The starting design is a 70-residue helical minibinder set against a plasmid pRiA4b Orf3-like domain-containing protein from Halobacteria. Every structure and outcome here is a computational prediction, with nothing measured in the lab.

The target sequence: MPFDNVESSRLGQEPNAHNRRWRENKTRMTAYRFRVKFDPDPTSLWRDVVVGADRTLDEFQTTVNATMGLDQGHLWFVGTDEDYWNSDVKYQCSQGFEDSQGGATIGFDEETYDAGETRVSDIVEQLGLDERDRLCYLYDYGDEWRFYAILMEIVDEPAERGPEVVEGRGEAIEQYAADG

The starting binder: MEELKAMERDARTREEYRAVLEILEREIRITKELAKELRRQGEPPEEYQAYEADRFILYRLKNVIEKLLQ

Predicted complex (target, then binder):
Amino acid sequence: MPFDNVESSRLGQEPNAHNRRWRENKTRMTAYRFRVKFDPDPTSLWRDVVVGADRTLDEFQTTVNATMGLDQGHLWFVGTDEDYWNSDVKYQCSQGFEDSQGGATIGFDEETYDAGETRVSDIVEQLGLDERDRLCYLYDYGDEWRFYAILMEIVDEPAERGPEVVEGRGEAIEQYAADG
Amino acid sequence: MEELKAMERDARTREEYRAVLEILEREIRITKELAKELRRQGEPPEEYQAYEADRFILYRLKNVIEKLLQ
């Protein structure tokens, strides 16, 4: 019998064989808690986001922008260097990635990926992220809204869990206030 | 004599890289100003995102030149 933890003569407490098969096809149980900090003022404005390992970087970015007060009218990337543009690896929003495939890439030492086809687990595993590492997110190549994300915790939750803000500090950004 | 000529070629090459870097930085600044103006005029994102796509390429080129100057 599946599962069971206990074989028992008590009515209604035994798991059945169907439940045992269902457990063997378990949902992957990996999610990540990231602390996303606004780089210009990281102690005053941050958000903790929990995201399932199977979610894409696009889905993660959408939640970050919404909670930080930013729109979706601009290009963006996630890079691996604290000097953002100098990142040797960049995960670009899908439109930016598509545009760069037709551009001049000759001789570049940089690796670029489509964030819309990149799972959060791909980044964590490929880069070997630990608590000291930063993912550096740049939104809007004109105003350059800069954030960095620190992996705070790997949690035992469904890998398909949608991104969710679970803690935070500070007022959301007024994105266009300086434009006058 | 050959060592001196190699040093002079290397110095000239680095000077050329710095000149390219200055051009790239100017183009980055100009395209930022153009994109901001389009947004202020109410143009749809597609119009000012084109300048953002251009700036992505300019920053990649700048990054290459900066690494060559290290």

The binder's third helix runs along a surface made largely of target loops. Its Gln49 and Glu52 lie by the target's Gly73, His74 and Leu75, its Phe56 and Tyr59 meet target Trp85, and its Arg60, Leu61 and Val64 gather around target Phe108. From the second helix, Lys32, Lys36 and Arg39 form salt bridges with the target's Glu144, Asp143 and Asp179, respectively.

Each round makes substitutions in the template, meaning the best design so far, and is judged against it. Residues numbered up to 70 below belong to the binder, and higher numbers to the target.

## Round 1: E52T and Y59T

E52T and Y59T, both in the third helix, are computed to be strongly unfavorable together. In the template, Glu52 hydrogen-bonds to target His74 and the backbone of Leu75 and Tyr141, while Tyr59 rests on target Trp85 and hydrogen-bonds to Glu144. Threonine may be too short for either job, but the variant has no reliable pose, and the two effects cannot be separated.

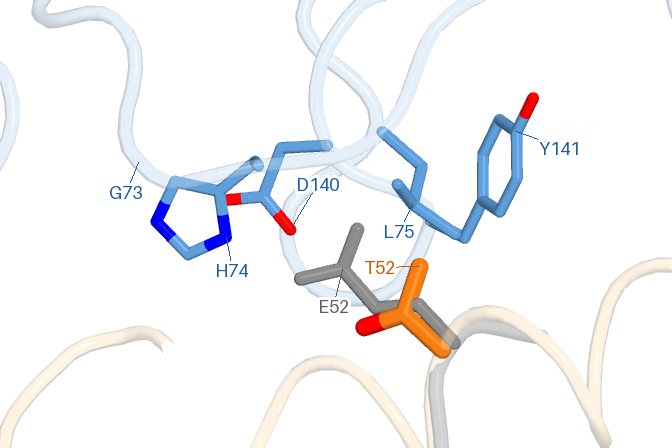
E52T laid onto the template's pose near target His74, Leu75 and Tyr141, with the old side chain gray, the new one orange and target residues blue. Each close-up shows one of several predicted models, with close polar atoms joined by dashes; a bond that most other predictions lack is treated as absent in the text.

## Round 2: E52H and V64L

Pairing E52H with V64L is also computed to be highly unfavorable. Histidine replaces the carboxylate beside target His74 with a mostly neutral ring, and leucine enlarges the side chain facing target Phe108. The binder can no longer be placed with confidence, so the new contacts are unknown.

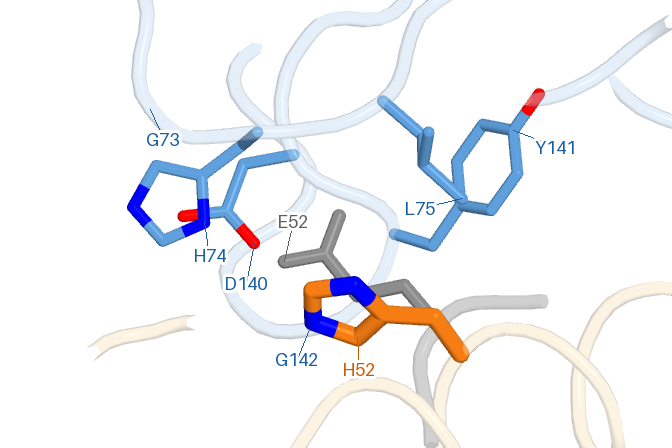
E52H beside the target's His74, Leu75, Asp140 and Tyr141.

## Round 3: R40I and F56Q

The computed effect of R40I with F56Q is unfavorable. Arg40, in the second helix, only grazes target Asp179, and isoleucine finds no lasting partner. Phe56 sits among the target's Phe77, Trp85, Lys90, Gln92 and Tyr141. Glutamine still touches Tyr141 and hydrogen-bonds to Gln92 and the Gly96 backbone, but these polar links probably do not repay the lost aromatic packing.

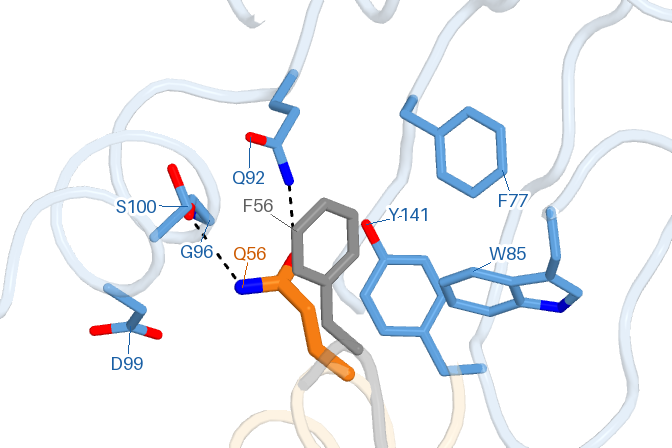
F56Q among target Phe77, Trp85, Gln92, Gly96 and Tyr141.

## Round 4: R60H

R60H is computed to be about neutral, and the template stays. Arg60 lies against target Phe108 and forms a salt bridge with Glu110, whereas histidine holds on to neither. These contacts appear dispensable here, perhaps because water competes well for the charged groups.

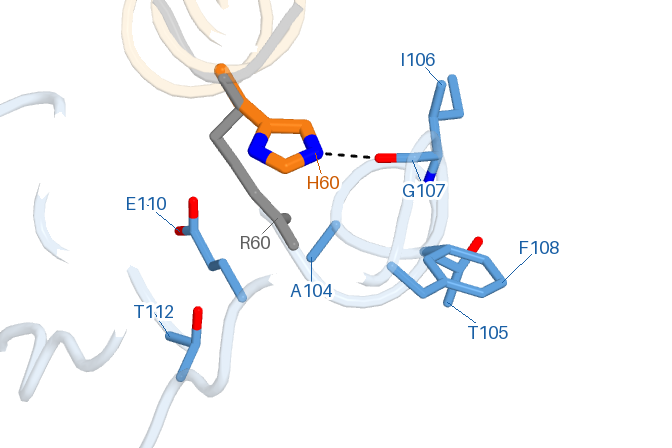
R60H near the target's Ile106, Phe108 and Glu110.

## Round 5: Q49A and R55Y

Q49A and R55Y together make little computed difference and are not kept. Alanine gives up Gln49's hydrogen bond to the target's Gly73 backbone and only brushes that loop. Tyr55 trades arginine's hydrogen bond to the target's Tyr141 backbone for packing against Tyr141 and Gly142. Either those bonds matter little, or the new packing and an added salt bridge from Arg39 to target Asp143 offset them.

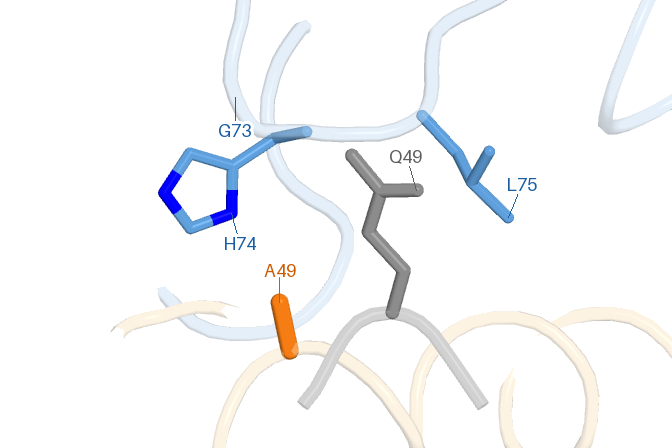
Q49A beside target Gly73, His74 and Leu75.

## Round 6: R39I and E52Y

R39I combined with E52Y is computed to be very unfavorable. Isoleucine cannot reproduce Arg39's salt bridge with target Asp179, and tyrosine is much bulkier than the glutamate that fits between target His74, Leu75 and Tyr141. Either could be costly, and no trustworthy pose emerges to show how they sit.

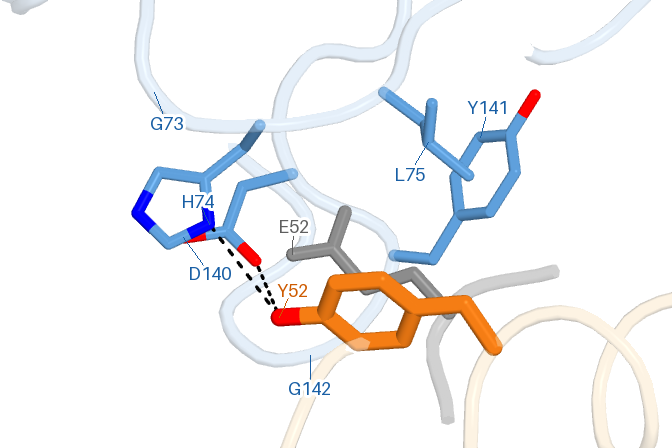
E52Y with target His74, Leu75, Tyr141 and Gly142.

## Round 7: E52N

On its own, E52N is computed to be strongly unfavorable. The pose is again uncertain, and this time position 52 alone is responsible. Asparagine can form hydrogen bonds, but it is shorter than glutamate and uncharged. Polarity by itself seems insufficient to link target His74 with the backbone of Leu75 and Tyr141.

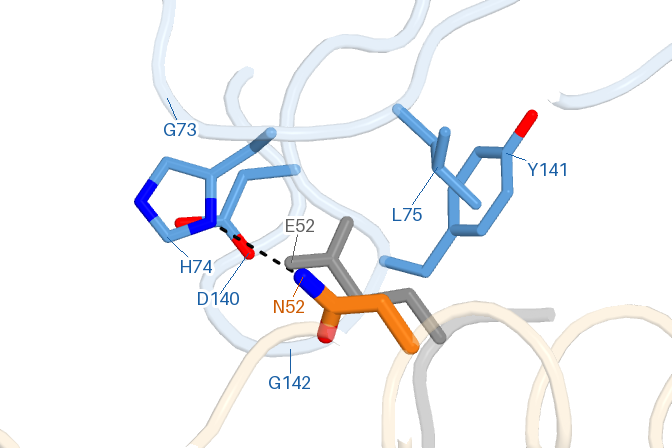
E52N near the target's His74, Leu75 and Tyr141.

## Round 8: E8V

E8V, in the first helix, is computed to be strongly favorable and gives a new template. Neither glutamate nor valine steadily touches the target, so direct contacts do not explain the gain. Elsewhere, Arg55 gains a salt bridge with target Glu144 and Phe56 reaches Ser100. Removing a negative charge may suit this acidic target, or valine may change how the binder's helices settle.

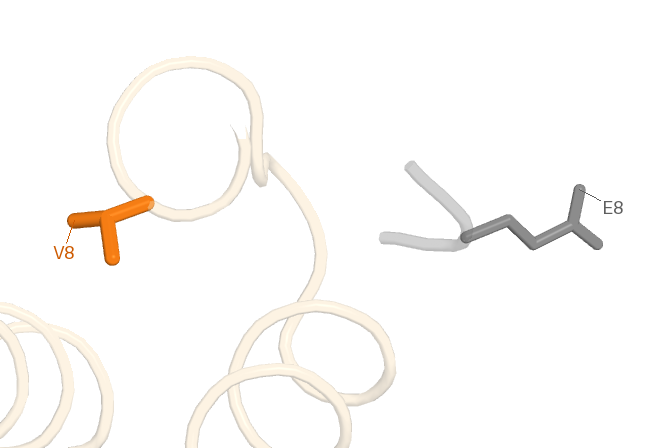
E8V with the old binder laid onto the new pose and no target residue close enough to draw.

## Round 9: K36L

For K36L, in the second helix, the computed result is unfavorable. In this template Lys36 makes only glancing contact with target Asp143, and leucine makes no steady contact. So small a difference explains little, though a positive charge near the acidic loop may help even without a close pairing.

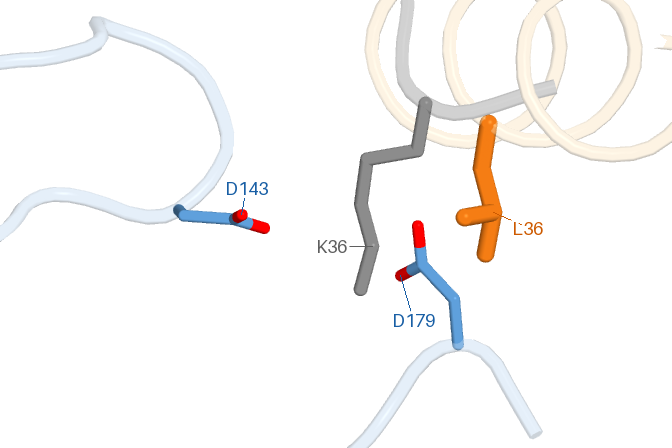
K36L with target Asp143 and Asp179.

## Round 10: Y48F and R55K

Y48F with R55K is computed to be unfavorable by a wide margin. Phe48 stays against target His74 but lacks the hydroxyl that bonded to the Gly73 backbone. Lys55 preserves arginine's links to target Tyr141 and Glu144 and also touches Trp85. Farther off, the salt bridges from Arg39 to target Asp179 and from Arg60 to Glu110 disappear. The missing hydroxyl or a broader shift could be responsible, but neither substitution is tested alone.

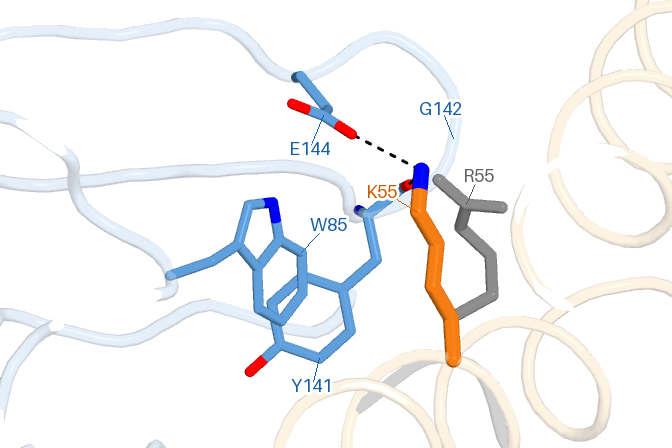
R55K beside the target's Trp85, Tyr141 and Glu144.

## Round 11: E52F

E52F comes out as highly unfavorable in the computation. Phenylalanine leans on target Tyr141 and Gly142, abandoning glutamate's hydrogen bonds to His74 and the Leu75 backbone. It also removes a negative charge close to target Asp140, but any relief from that repulsion seems far smaller than the cost of releasing the His74 loop.

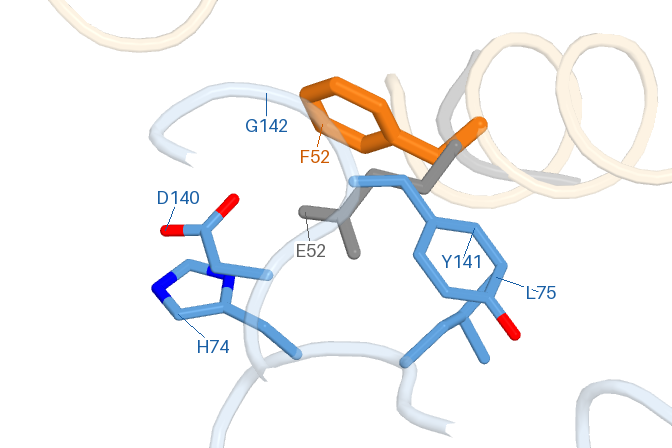
E52F among target His74, Leu75, Asp140, Tyr141 and Gly142.

## Round 12: M7L and Y59H

M7L plus Y59H is computed to be essentially neutral, leaving the template as it is. Position 7, in the first helix, has no stable target contact with either side chain. His59 rests on target Trp85 as tyrosine did, which suggests that a smaller ring can serve there.

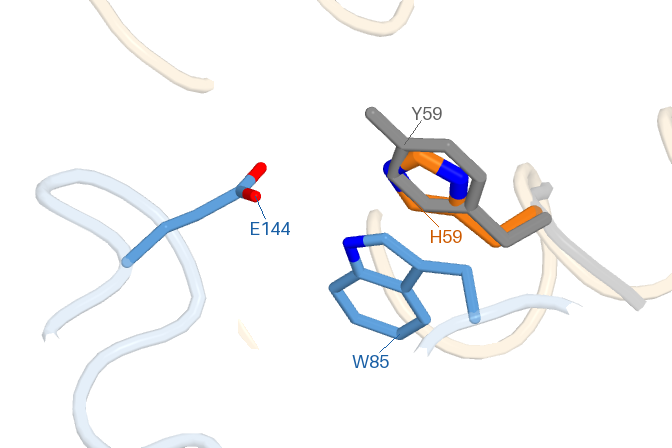
Y59H next to target Trp85 and Glu144.

## Round 13: F56L

The single substitution F56L is computed to be unfavorable. Leucine retains contact with target Trp85 and Tyr141 but loses Phe77, Lys90, Gln92 and Ser100. Taken with the glutamine variant in round 3, this suggests that the site needs the breadth of an aromatic ring, which a smaller hydrophobic side chain cannot supply.

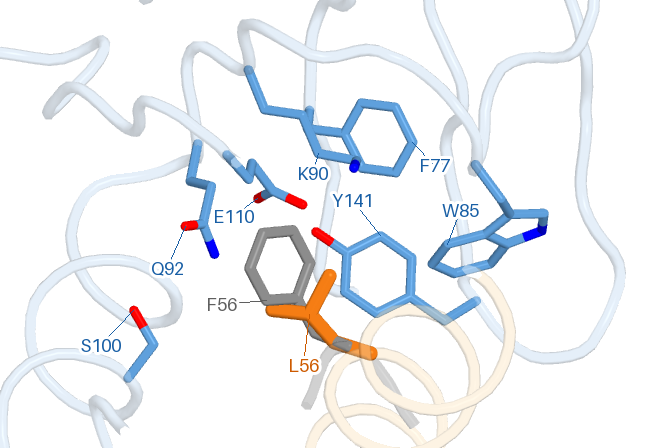
F56L surrounded by the target's Phe77, Trp85, Lys90, Gln92 and Tyr141.

## Round 14: Y51A and L68K

Together, Y51A and L68K are computed to be favorable, and both enter the template. Neither third-helix position steadily contacts the target before or after, so the effect is probably indirect. New packing appears between Lys36 and target Gly142, Phe56 and target Thr112, and Leu61 and target Phe108. Alanine's preference for helices or lysine's positive charge might contribute.

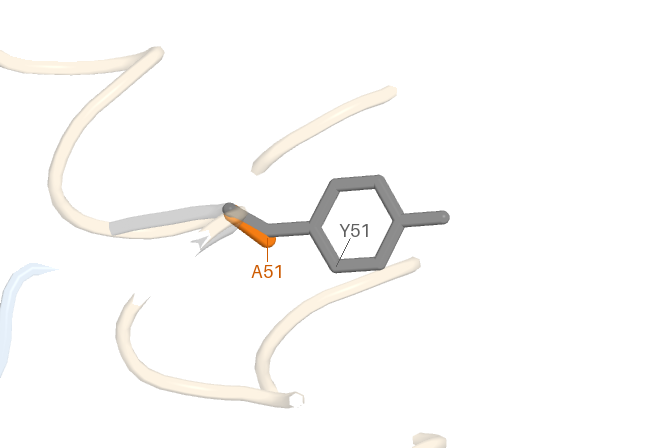
Y51A, with no target residue near enough to be shown.

## Round 15: R39F and Y59M

R39F alongside Y59M has an unfavorable computed effect. Phe39 keeps arginine's contacts with target His74 and Tyr176 but cannot form its salt bridge with Asp179, and the binder's Arg40 loses its own bridge to that residue. Met59 still lies against target Trp85. The lost charge pairing is the likelier cause, although methionine may share the cost.

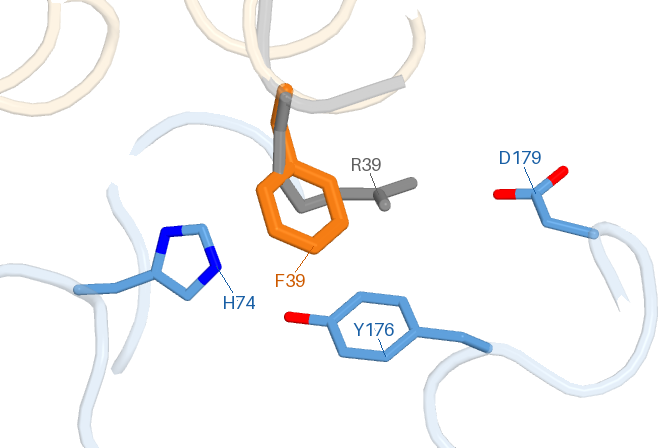
R39F near target His74, Tyr176 and Asp179.

## Round 16: K5Y and R55V

K5Y and R55V are computed to be favorable as a pair and are carried forward. In the first helix, Tyr5 keeps lysine's contact with target Ile106 and extends to Gly103. Val55 gives up arginine's salt bridge with target Glu144 and hydrogen bond to the Tyr141 backbone, nestling against Trp85 and Tyr141 instead. The binder's Lys32 now pairs with Glu144. Better nonpolar packing may explain the gain, but the credit cannot be divided.

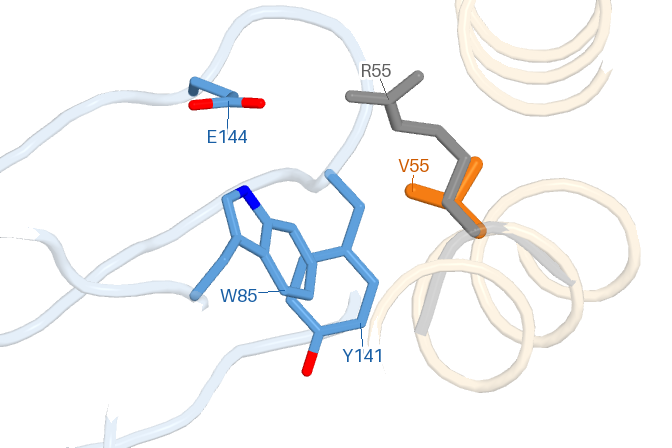
R55V with the target's Trp85, Tyr141 and Glu144.

## Round 17: Y5F and R9M

Y5F with R9M leaves the computed result about level, and neither is adopted. Phe5 lacks tyrosine's steady contacts with target Gly103 and Ile106, and Met9 loses arginine's faint touch on Thr105 and Ile106. The binder's Val8 also slips off Ile106. These first-helix contacts therefore seem to contribute little.

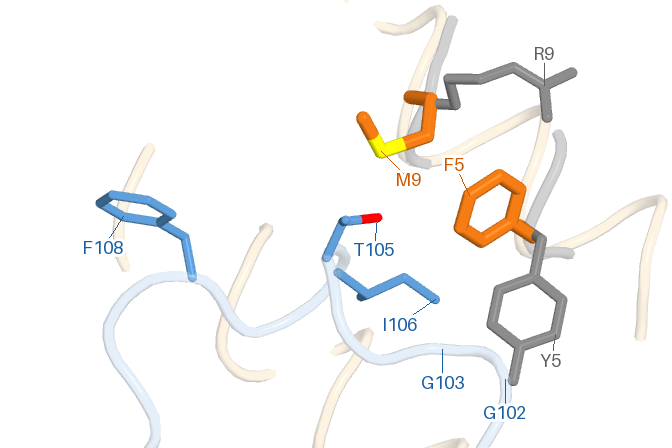
Y5F and R9M near target Gly103, Thr105 and Ile106.

## Round 18: E52L

E52L is computed to be unfavorable. Like phenylalanine, leucine settles against target Tyr141 and Gly142 and loses the hydrogen bonds to His74 and the Leu75 backbone. The binder's Tyr48 and Gln49 also lose packing against that loop. The penalty is milder than for the other variants at position 52, though the template differs, and it again points to glutamate's reach and hydrogen bonding.

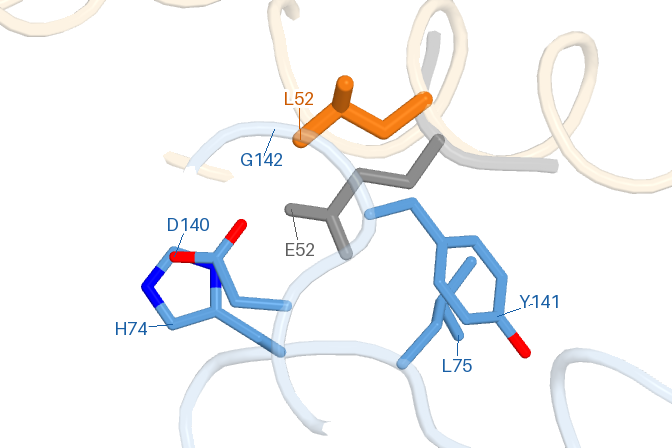
E52L beside target His74, Leu75, Tyr141 and Gly142.

## What the target asks of a binder

The best design is the template from round 16, carrying K5Y, E8V, Y51A, R55V and L68K. It is computed to be far more favorable than the start, and its interface is predicted with confidence.

Its sequence: MEELYAMVRDARTREEYRAVLEILEREIRITKELAKELRRQGEPPEEYQAAEADVFILYRLKNVIEKKLQ

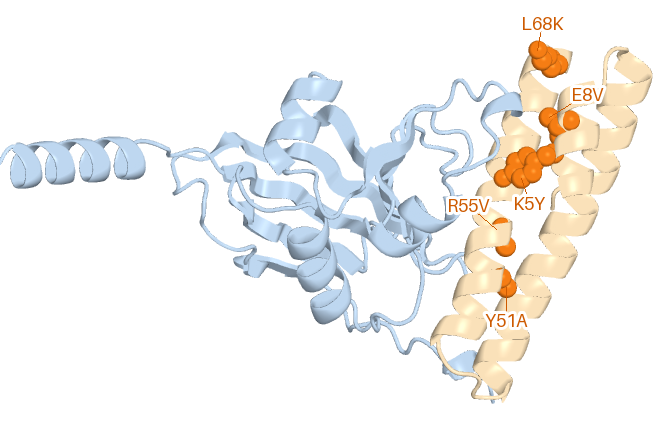
The whole final complex, with the target pale blue, the binder pale orange and side chains that differ from the start as orange spheres.

Above all, the predictions favor glutamate at binder position 52, hydrogen-bonded to target His74 and the Leu75 backbone despite the nearby Asp140. They also favor phenylalanine at 56, spread across the site formed by target Phe77, Trp85 and Tyr141. Every variant that replaces either residue fares worse.

Around these anchors, the predictions lean toward positive side chains at binder positions 36 and 39, facing target Asp143 and Asp179, and toward keeping Tyr48, although the evidence for 39 and 48 comes from paired substitutions. Valine is strongly preferred to glutamate at 8. Val55 with Tyr5, and Ala51 with Lys68, are favored as pairs, while positions 59 and 60 appear to tolerate histidine. On these predictions, the changes to avoid are trading the second helix's target-facing charges for hydrophobic groups, removing the ring at 56, and giving up the glutamate at 52.